# Nanobody substitutions against ribosomal protein bS6

The target was the bacterial small ribosomal subunit protein bS6.

Target sequence: MNKYEAMFIVNPDLPEEERKALFGQINDAVIKNKGAVSQSAVWSEKRKLIFAIKKHQEGVFYLINFNLDPEAITELGRIYKLNENILRVLMLKVK

Starting nanobody, numbered sequentially: EVQLVESGGGVVQPGGSLRLSCAASGFTLSDGNIYWYRQAAGIERELIASIIFGGFILYVDSVKGRFTISRDNSENTMYLQMNSLRAEDTGLYYCAAHPDDDLIAKLYWGQGTLVTVSS

This is the structural model for those sequences.
């Protein structure tokens, strides 16, 4: 397994309940791919973006640290890219 | 060959300031995402500051309002301005970067520069 860090910009217009569910879906995708989430946190509440992303002028920034088999990382990325409420994702291999 | 070289670490009193520099070669910083990590003794390396996705600046809560990440594209150098330093800021500071903004990235790392906050 490798150690990864993922940074998300998510839809800022979600009601609080739906935003919480989205964070759960992000974490659950790791678990469903046989990984483990070690940490998760909101790094920035709703804030203005320097440029619009998927027609949004604001975003919420969410960060997770997780372990995952490298064979599964491409599929995880595909899952995140298909989610309309994930405006941007970047995954870093830390170890 | 991509190379990142940190400088500016040292010993400073609590409440003091330090500016870390990270000079890049073989890689253009303005095209990529840049990061500062720190590692205290016995603890895993943690992300503390970043400029990502073409300009979004993010900090971990423990350094917000005290640390400022920046870059000088003309010098191909990134910086970490550290103010109001505390003993818990003591550690080895690493710059990191990657050139693309694609989904999965491998980081290039510097060698680290030591910051010691003590009276």

All structures and effects on binding described here were predicted by computation, not measured in a laboratory.

## The target's Ile50 loop and flanking sites

The first mutant had tyrosine in place of the binder's Phe56, in CDR2, and the modelled interaction got stronger. Phenylalanine had rested against target Leu49, Phe51 and Phe61. Tyrosine traded the Phe51 contact for Ile50 and hydrogen-bonded to that residue's backbone, so its hydroxyl probably helped anchor the ring to this loop. This mutant became the baseline.

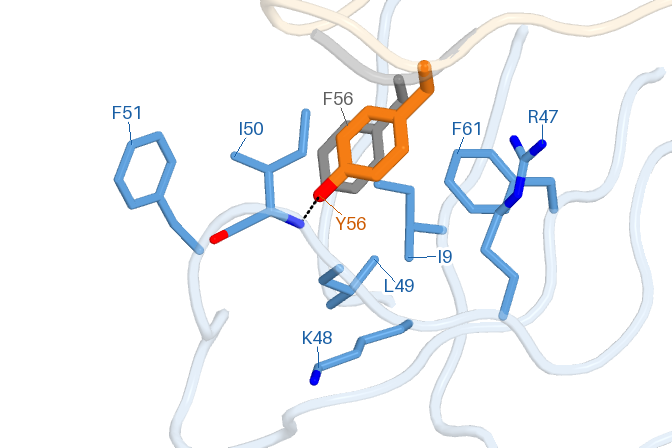
Tyrosine (orange) in place of binder Phe56 (gray), with target residues in blue, including Leu49, Ile50, Phe51 and Phe61. Here and below, any dashes link polar atoms that lie close in one sampled model; the text follows the consensus of the predictions, so the two can differ.

Arginine in place of Tyr59, also in CDR2, weakened the modelled interaction and was dropped. Both side chains only grazed target Trp43, so the contacts did not explain the loss.

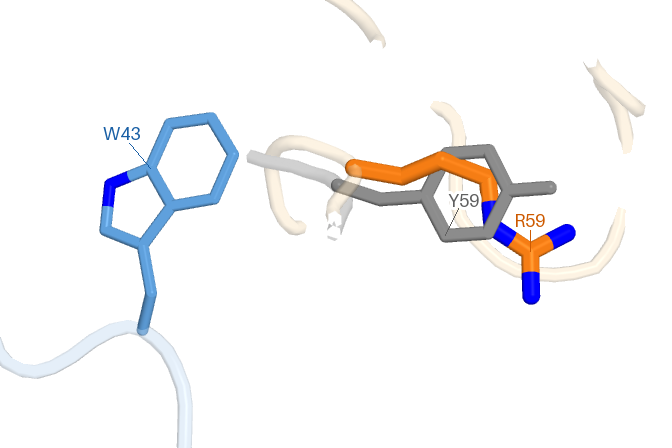
Arginine in place of binder Tyr59, beside target Trp43.

With aspartate in place of Gly54 in CDR2 and valine in place of Ile104 in CDR3, the modelled interaction got weaker. Glycine had brushed target Ile50, whereas aspartate formed a salt bridge with target Arg88. Valine kept isoleucine's contacts with target Ile73 and Met91. Losing glycine's flexibility may have cost more than the salt bridge returned, but the two effects were not separated. The baseline stood.

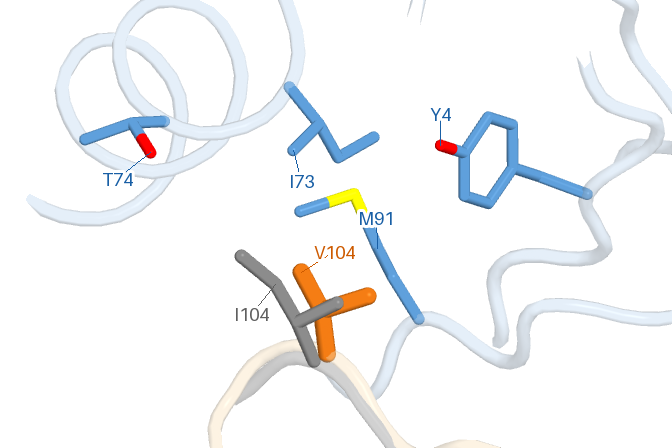
Valine in place of binder Ile104, with target Tyr4, Ile73, Thr74 and Met91.

Phenylalanine in place of the binder's Tyr56, together with aspartate in place of Leu103 in CDR3, left the modelled interaction about the same. The hydrogen bond to target Ile50 disappeared. Leucine had lain against target Gly77, Lys81, Val89 and Met91; aspartate exchanged that packing for a salt bridge to Lys81 and kept the backbone hydrogen bond with Met91. The charge pair may have offset the missing hydroxyl. Neither substitution was kept.

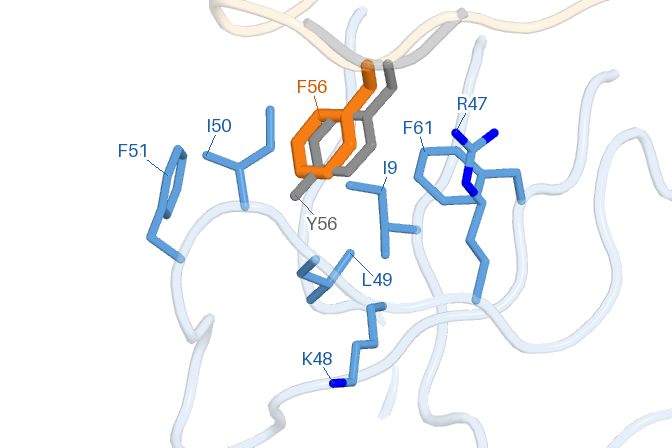
Phenylalanine in place of binder Tyr56, near target Leu49, Ile50 and Phe61.

## The target's strand face and adjoining loop

The next mutant carried tryptophan in place of both Phe53 in CDR2 and Lys106 in CDR3, and its modelled interaction grew stronger. Trp53 kept phenylalanine's contacts with target Ile9, Arg88 and Leu90 and added Met7, Phe61 and Val89. Trp106 settled against target Lys93, which the like-charged lysine had hardly reached, and binder Leu58 gained contact with target Met7. The larger rings plausibly covered the strands more fully, though neither could be credited alone. Both entered the baseline.

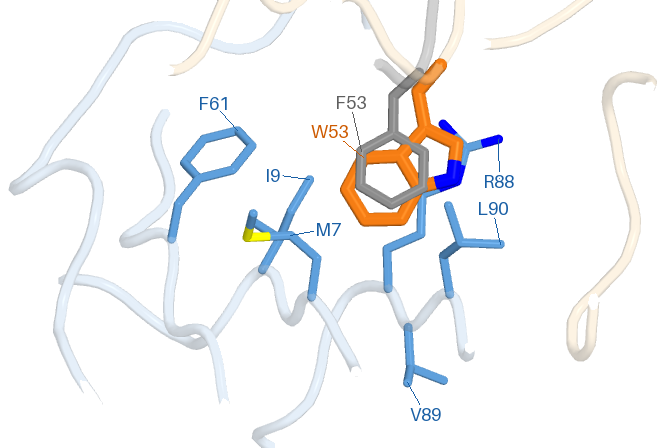
Tryptophan in place of binder Phe53, with target Met7, Ile9, Phe61, Arg88, Val89 and Leu90.

Isoleucine in place of Gly55 in CDR2 made the modelled interaction weaker. It pressed against target Ile50, which glycine had only skimmed, but a bulky, β-branched residue may have suited the binder's loop poorly. Glycine stayed.

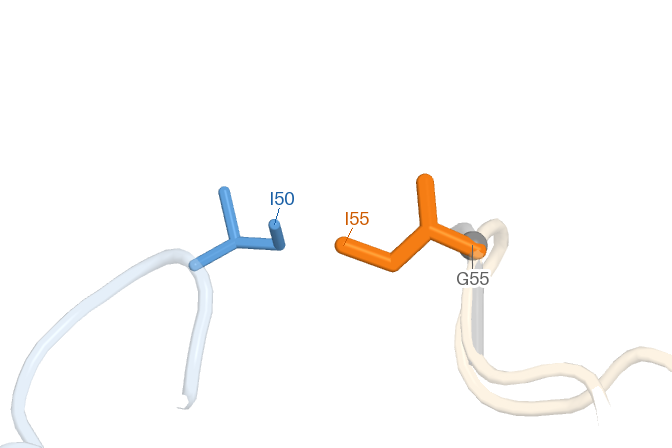
Isoleucine in place of binder Gly55, next to target Ile50.

Proline in place of Tyr35 in CDR1, combined with asparagine in place of Tyr56 in CDR2, left the modelled interaction far weaker. Tyr35 had leaned on target Leu92, and Tyr56 had held the target's Ile50 loop. The mutant could not be placed reliably on the target, so its contacts were unknown. Losing two aromatic rings, or distorting the backbone with proline, could have been responsible. Both tyrosines were retained.

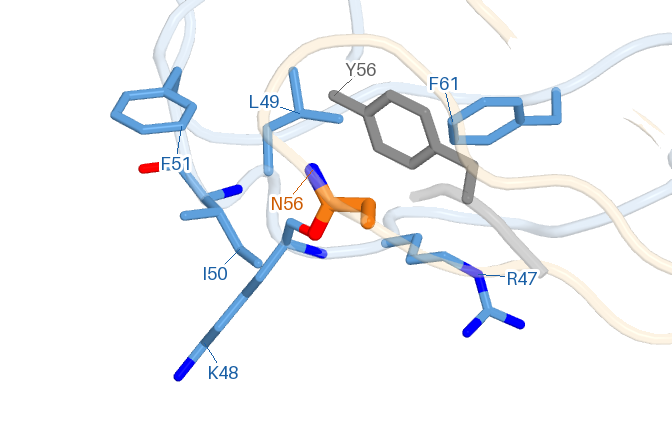
Asparagine in place of binder Tyr56, with target Arg47 through Phe51 and Phe61.

When the binder had aspartate in place of Gly55 and tyrosine in place of Trp106, the modelled interaction was essentially unchanged, and the baseline held. Aspartate made fuller contact with target Ile50 than glycine had, and tyrosine took over the contact with target Lys93. Unless opposing effects cancelled, position 55 tolerated a small polar residue and position 106 a smaller ring.

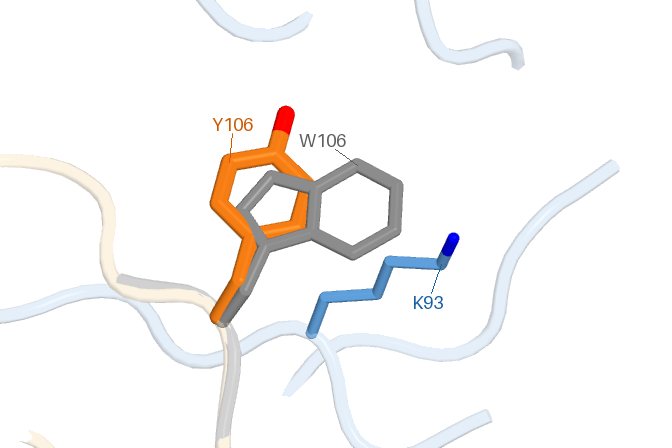
Tyrosine in place of binder Trp106, beside target Lys93.

Tryptophan in place of Tyr56 in CDR2 and serine in place of Leu107 in CDR3 greatly weakened the modelled interaction. Tryptophan kept tyrosine's packing partners and reached target Ile9, but lacked the hydrogen bond to Ile50. Leucine had sat against target Leu92, while serine only grazed Leu92 and Lys93. Binder Trp106 also lost target Lys93, as binder Trp109 gained target Lys95. Either loop could have accounted for the decline, and the pair was discarded.

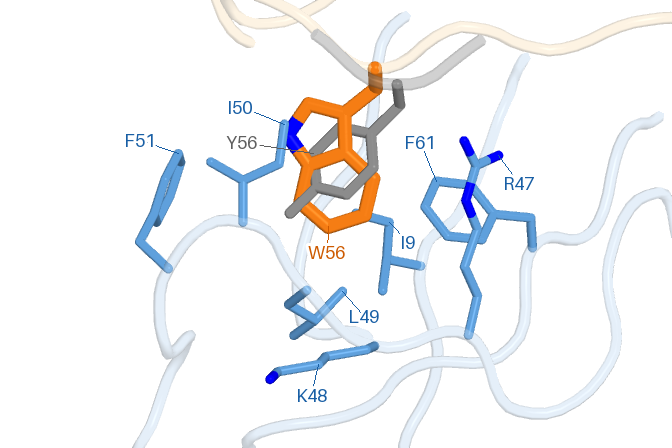
Tryptophan in place of binder Tyr56, near target Ile9, Leu49, Ile50 and Phe61.

## Around target Trp43, Phe61 and Met91

A mutant with alanine in place of the binder's Tyr59 and valine in place of its Leu103 had a weaker modelled interaction and was set aside. Alanine, like tyrosine, scarcely met target Trp43. Valine kept the backbone hydrogen bond with target Met91 but none of leucine's packing. Binder Leu58 lost target Met7, while binder Tyr35 and Tyr37 gained packing against target Met7 and Glu5, respectively. Given the earlier arginine result, removing Tyr59 may have contributed.

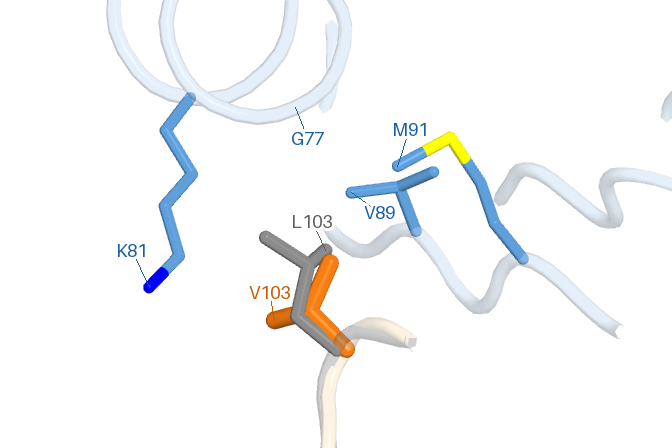
Valine in place of binder Leu103, with target Gly77, Lys81, Val89 and Met91.

With isoleucine in place of Leu58 in CDR2, the modelled interaction became far weaker. Leucine had touched target Met7, Trp43 and Phe61. Isoleucine missed Met7, and binder Lys64 lost its hydrogen bond to the Trp43 backbone. Since the two side chains are isomers, this hydrophobic patch seemed sensitive to shape, particularly to where the chain branched. Leucine remained in the baseline.

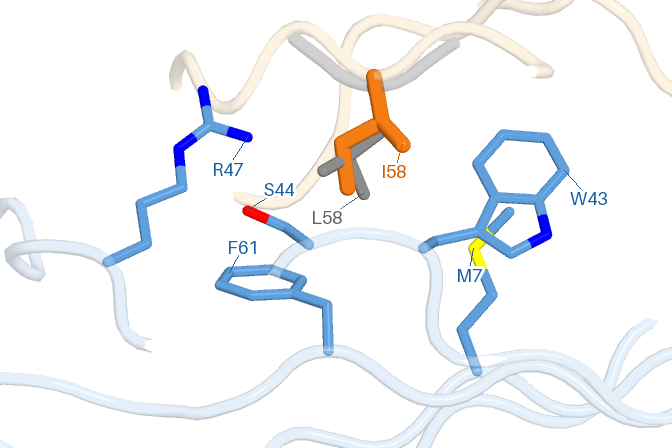
Isoleucine in place of binder Leu58, near target Met7, Trp43 and Phe61.

Putting phenylalanine in place of both Trp53 and Tyr56 in the binder made the modelled interaction much weaker. Position 53 lost target Met7 and Phe61, position 56 lost its hydrogen bond to target Ile50, and binder Leu58 no longer reached Met7. This was consistent with both the broad ring and the hydroxyl contributing, although their shares were unresolved. The baseline was unchanged.

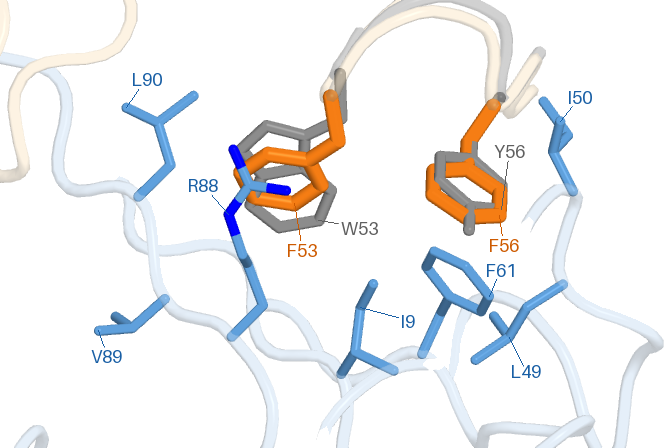
Phenylalanine in place of binder Trp53 and Tyr56, near target Ile9, Ile50, Phe61, Arg88 and Leu90.

Histidine in place of Leu58 and asparagine in place of Tyr59, both in CDR2, also weakened the modelled interaction sharply. Of leucine's three partners, histidine kept only target Trp43, and asparagine lost tyrosine's faint contact there. Binder Val60 and Lys64 let go of Trp43 as well. A polar ring probably matched the hydrophobic patch poorly, though asparagine may have shared the blame. Neither was carried forward.

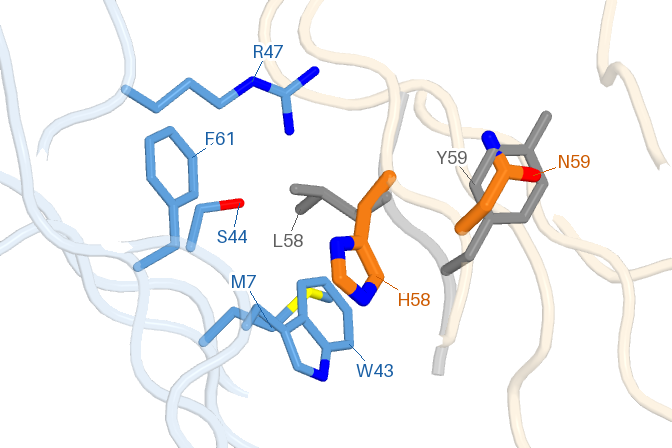
Histidine and asparagine in place of binder Leu58 and Tyr59, near target Met7, Trp43 and Phe61.

## CDR3 and the CDR2 glycines

Glycine in place of the binder's Leu103 made little difference to the modelled interaction. Leucine's packing against target Gly77, Lys81, Val89 and Met91 disappeared, along with the backbone hydrogen bond, leaving only a light touch on Met91. Those contacts apparently added little net benefit, however extensive they looked. The baseline kept leucine.

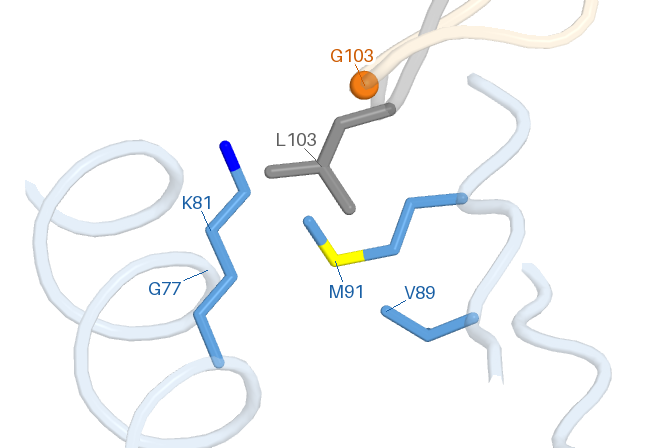
Glycine in place of binder Leu103, with target Gly77, Lys81, Val89 and Met91.

Arginine in place of Pro99 and valine in place of Ile104, both in CDR3, strengthened the modelled interaction. Neither proline nor arginine made lasting contact with the target, and valine touched target Ile73 and Met91 just as isoleucine had. Binder Leu103 even lost target Lys81 and Val89. The contacts did not explain the gain, though removing proline may have let the loop settle differently. Both substitutions joined the baseline.

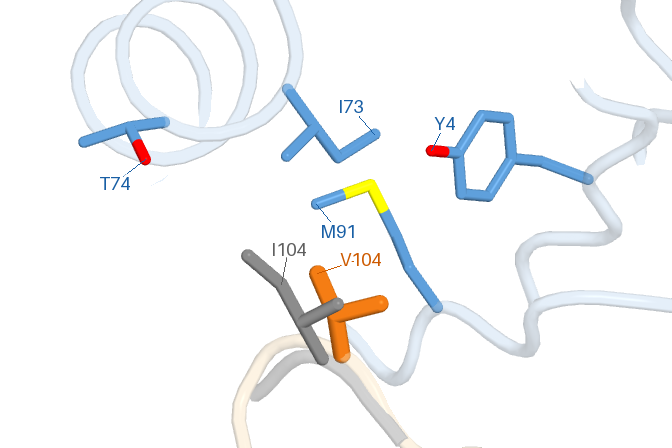
Valine in place of binder Ile104, near target Ile73 and Met91.

With aspartate in place of Gly54 and isoleucine in place of Gly55 in CDR2, the modelled interaction got far weaker. Both glycines had brushed target Ile50. Isoleucine now rested against it, while aspartate found no stable partner. Binder Tyr56, His98 and Leu107 lost their packing against target Ile50, Leu90 and Leu92, respectively, suggesting a disturbance that spread beyond CDR2. Both glycines stayed.

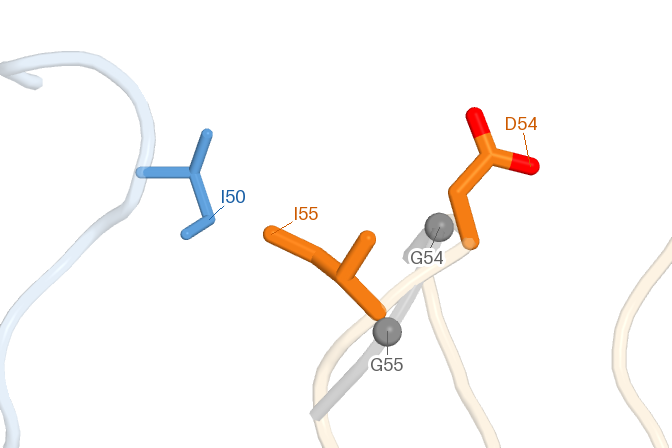
Aspartate and isoleucine in place of binder Gly54 and Gly55, beside target Ile50.

## The interface as a whole

The best design differed from the start by Trp53, Tyr56, Arg99, Val104 and Trp106, and its modelled interaction was far stronger.

Final sequence: EVQLVESGGGVVQPGGSLRLSCAASGFTLSDGNIYWYRQAAGIERELIASIIWGGYILYVDSVKGRFTISRDNSENTMYLQMNSLRAEDTGLYYCAAHRDDDLVAWLYWGQGTLVTVSS

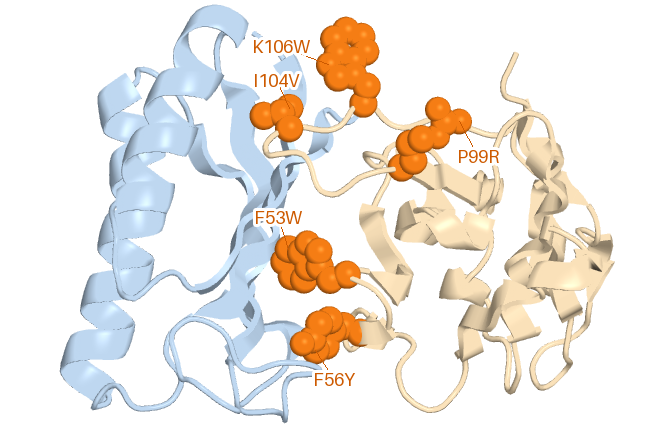
The final complex, with the target pale blue, the binder pale orange and side chains that differ from the start as orange spheres.

The predictions favored a binder anchored through CDR2: tryptophan at 53 spread over the target's largely hydrophobic strands, tyrosine at 56 bonded to the target's Ile50 backbone, and leucine at 58 fitted against target Met7, Trp43 and Phe61. In CDR3, the favored design paired its backbone with target Met91 and Lys93, and set an aromatic ring at 106 against Lys93 and leucine at 107 against Leu92. Position 103 appeared permissive, and Arg99 and Val104 were favored only as a pair. Framework Tyr37 and Glu44 supplied polar contacts to target Glu5 and Lys3 but were never varied.

The predictions argued against isoleucine at 55 or 58 and against replacing Tyr59, despite its faint contact. Aspartate at 54, proline at 35, asparagine or tryptophan at 56, histidine at 58 and serine at 107 also looked best avoided, although each appeared only alongside another substitution.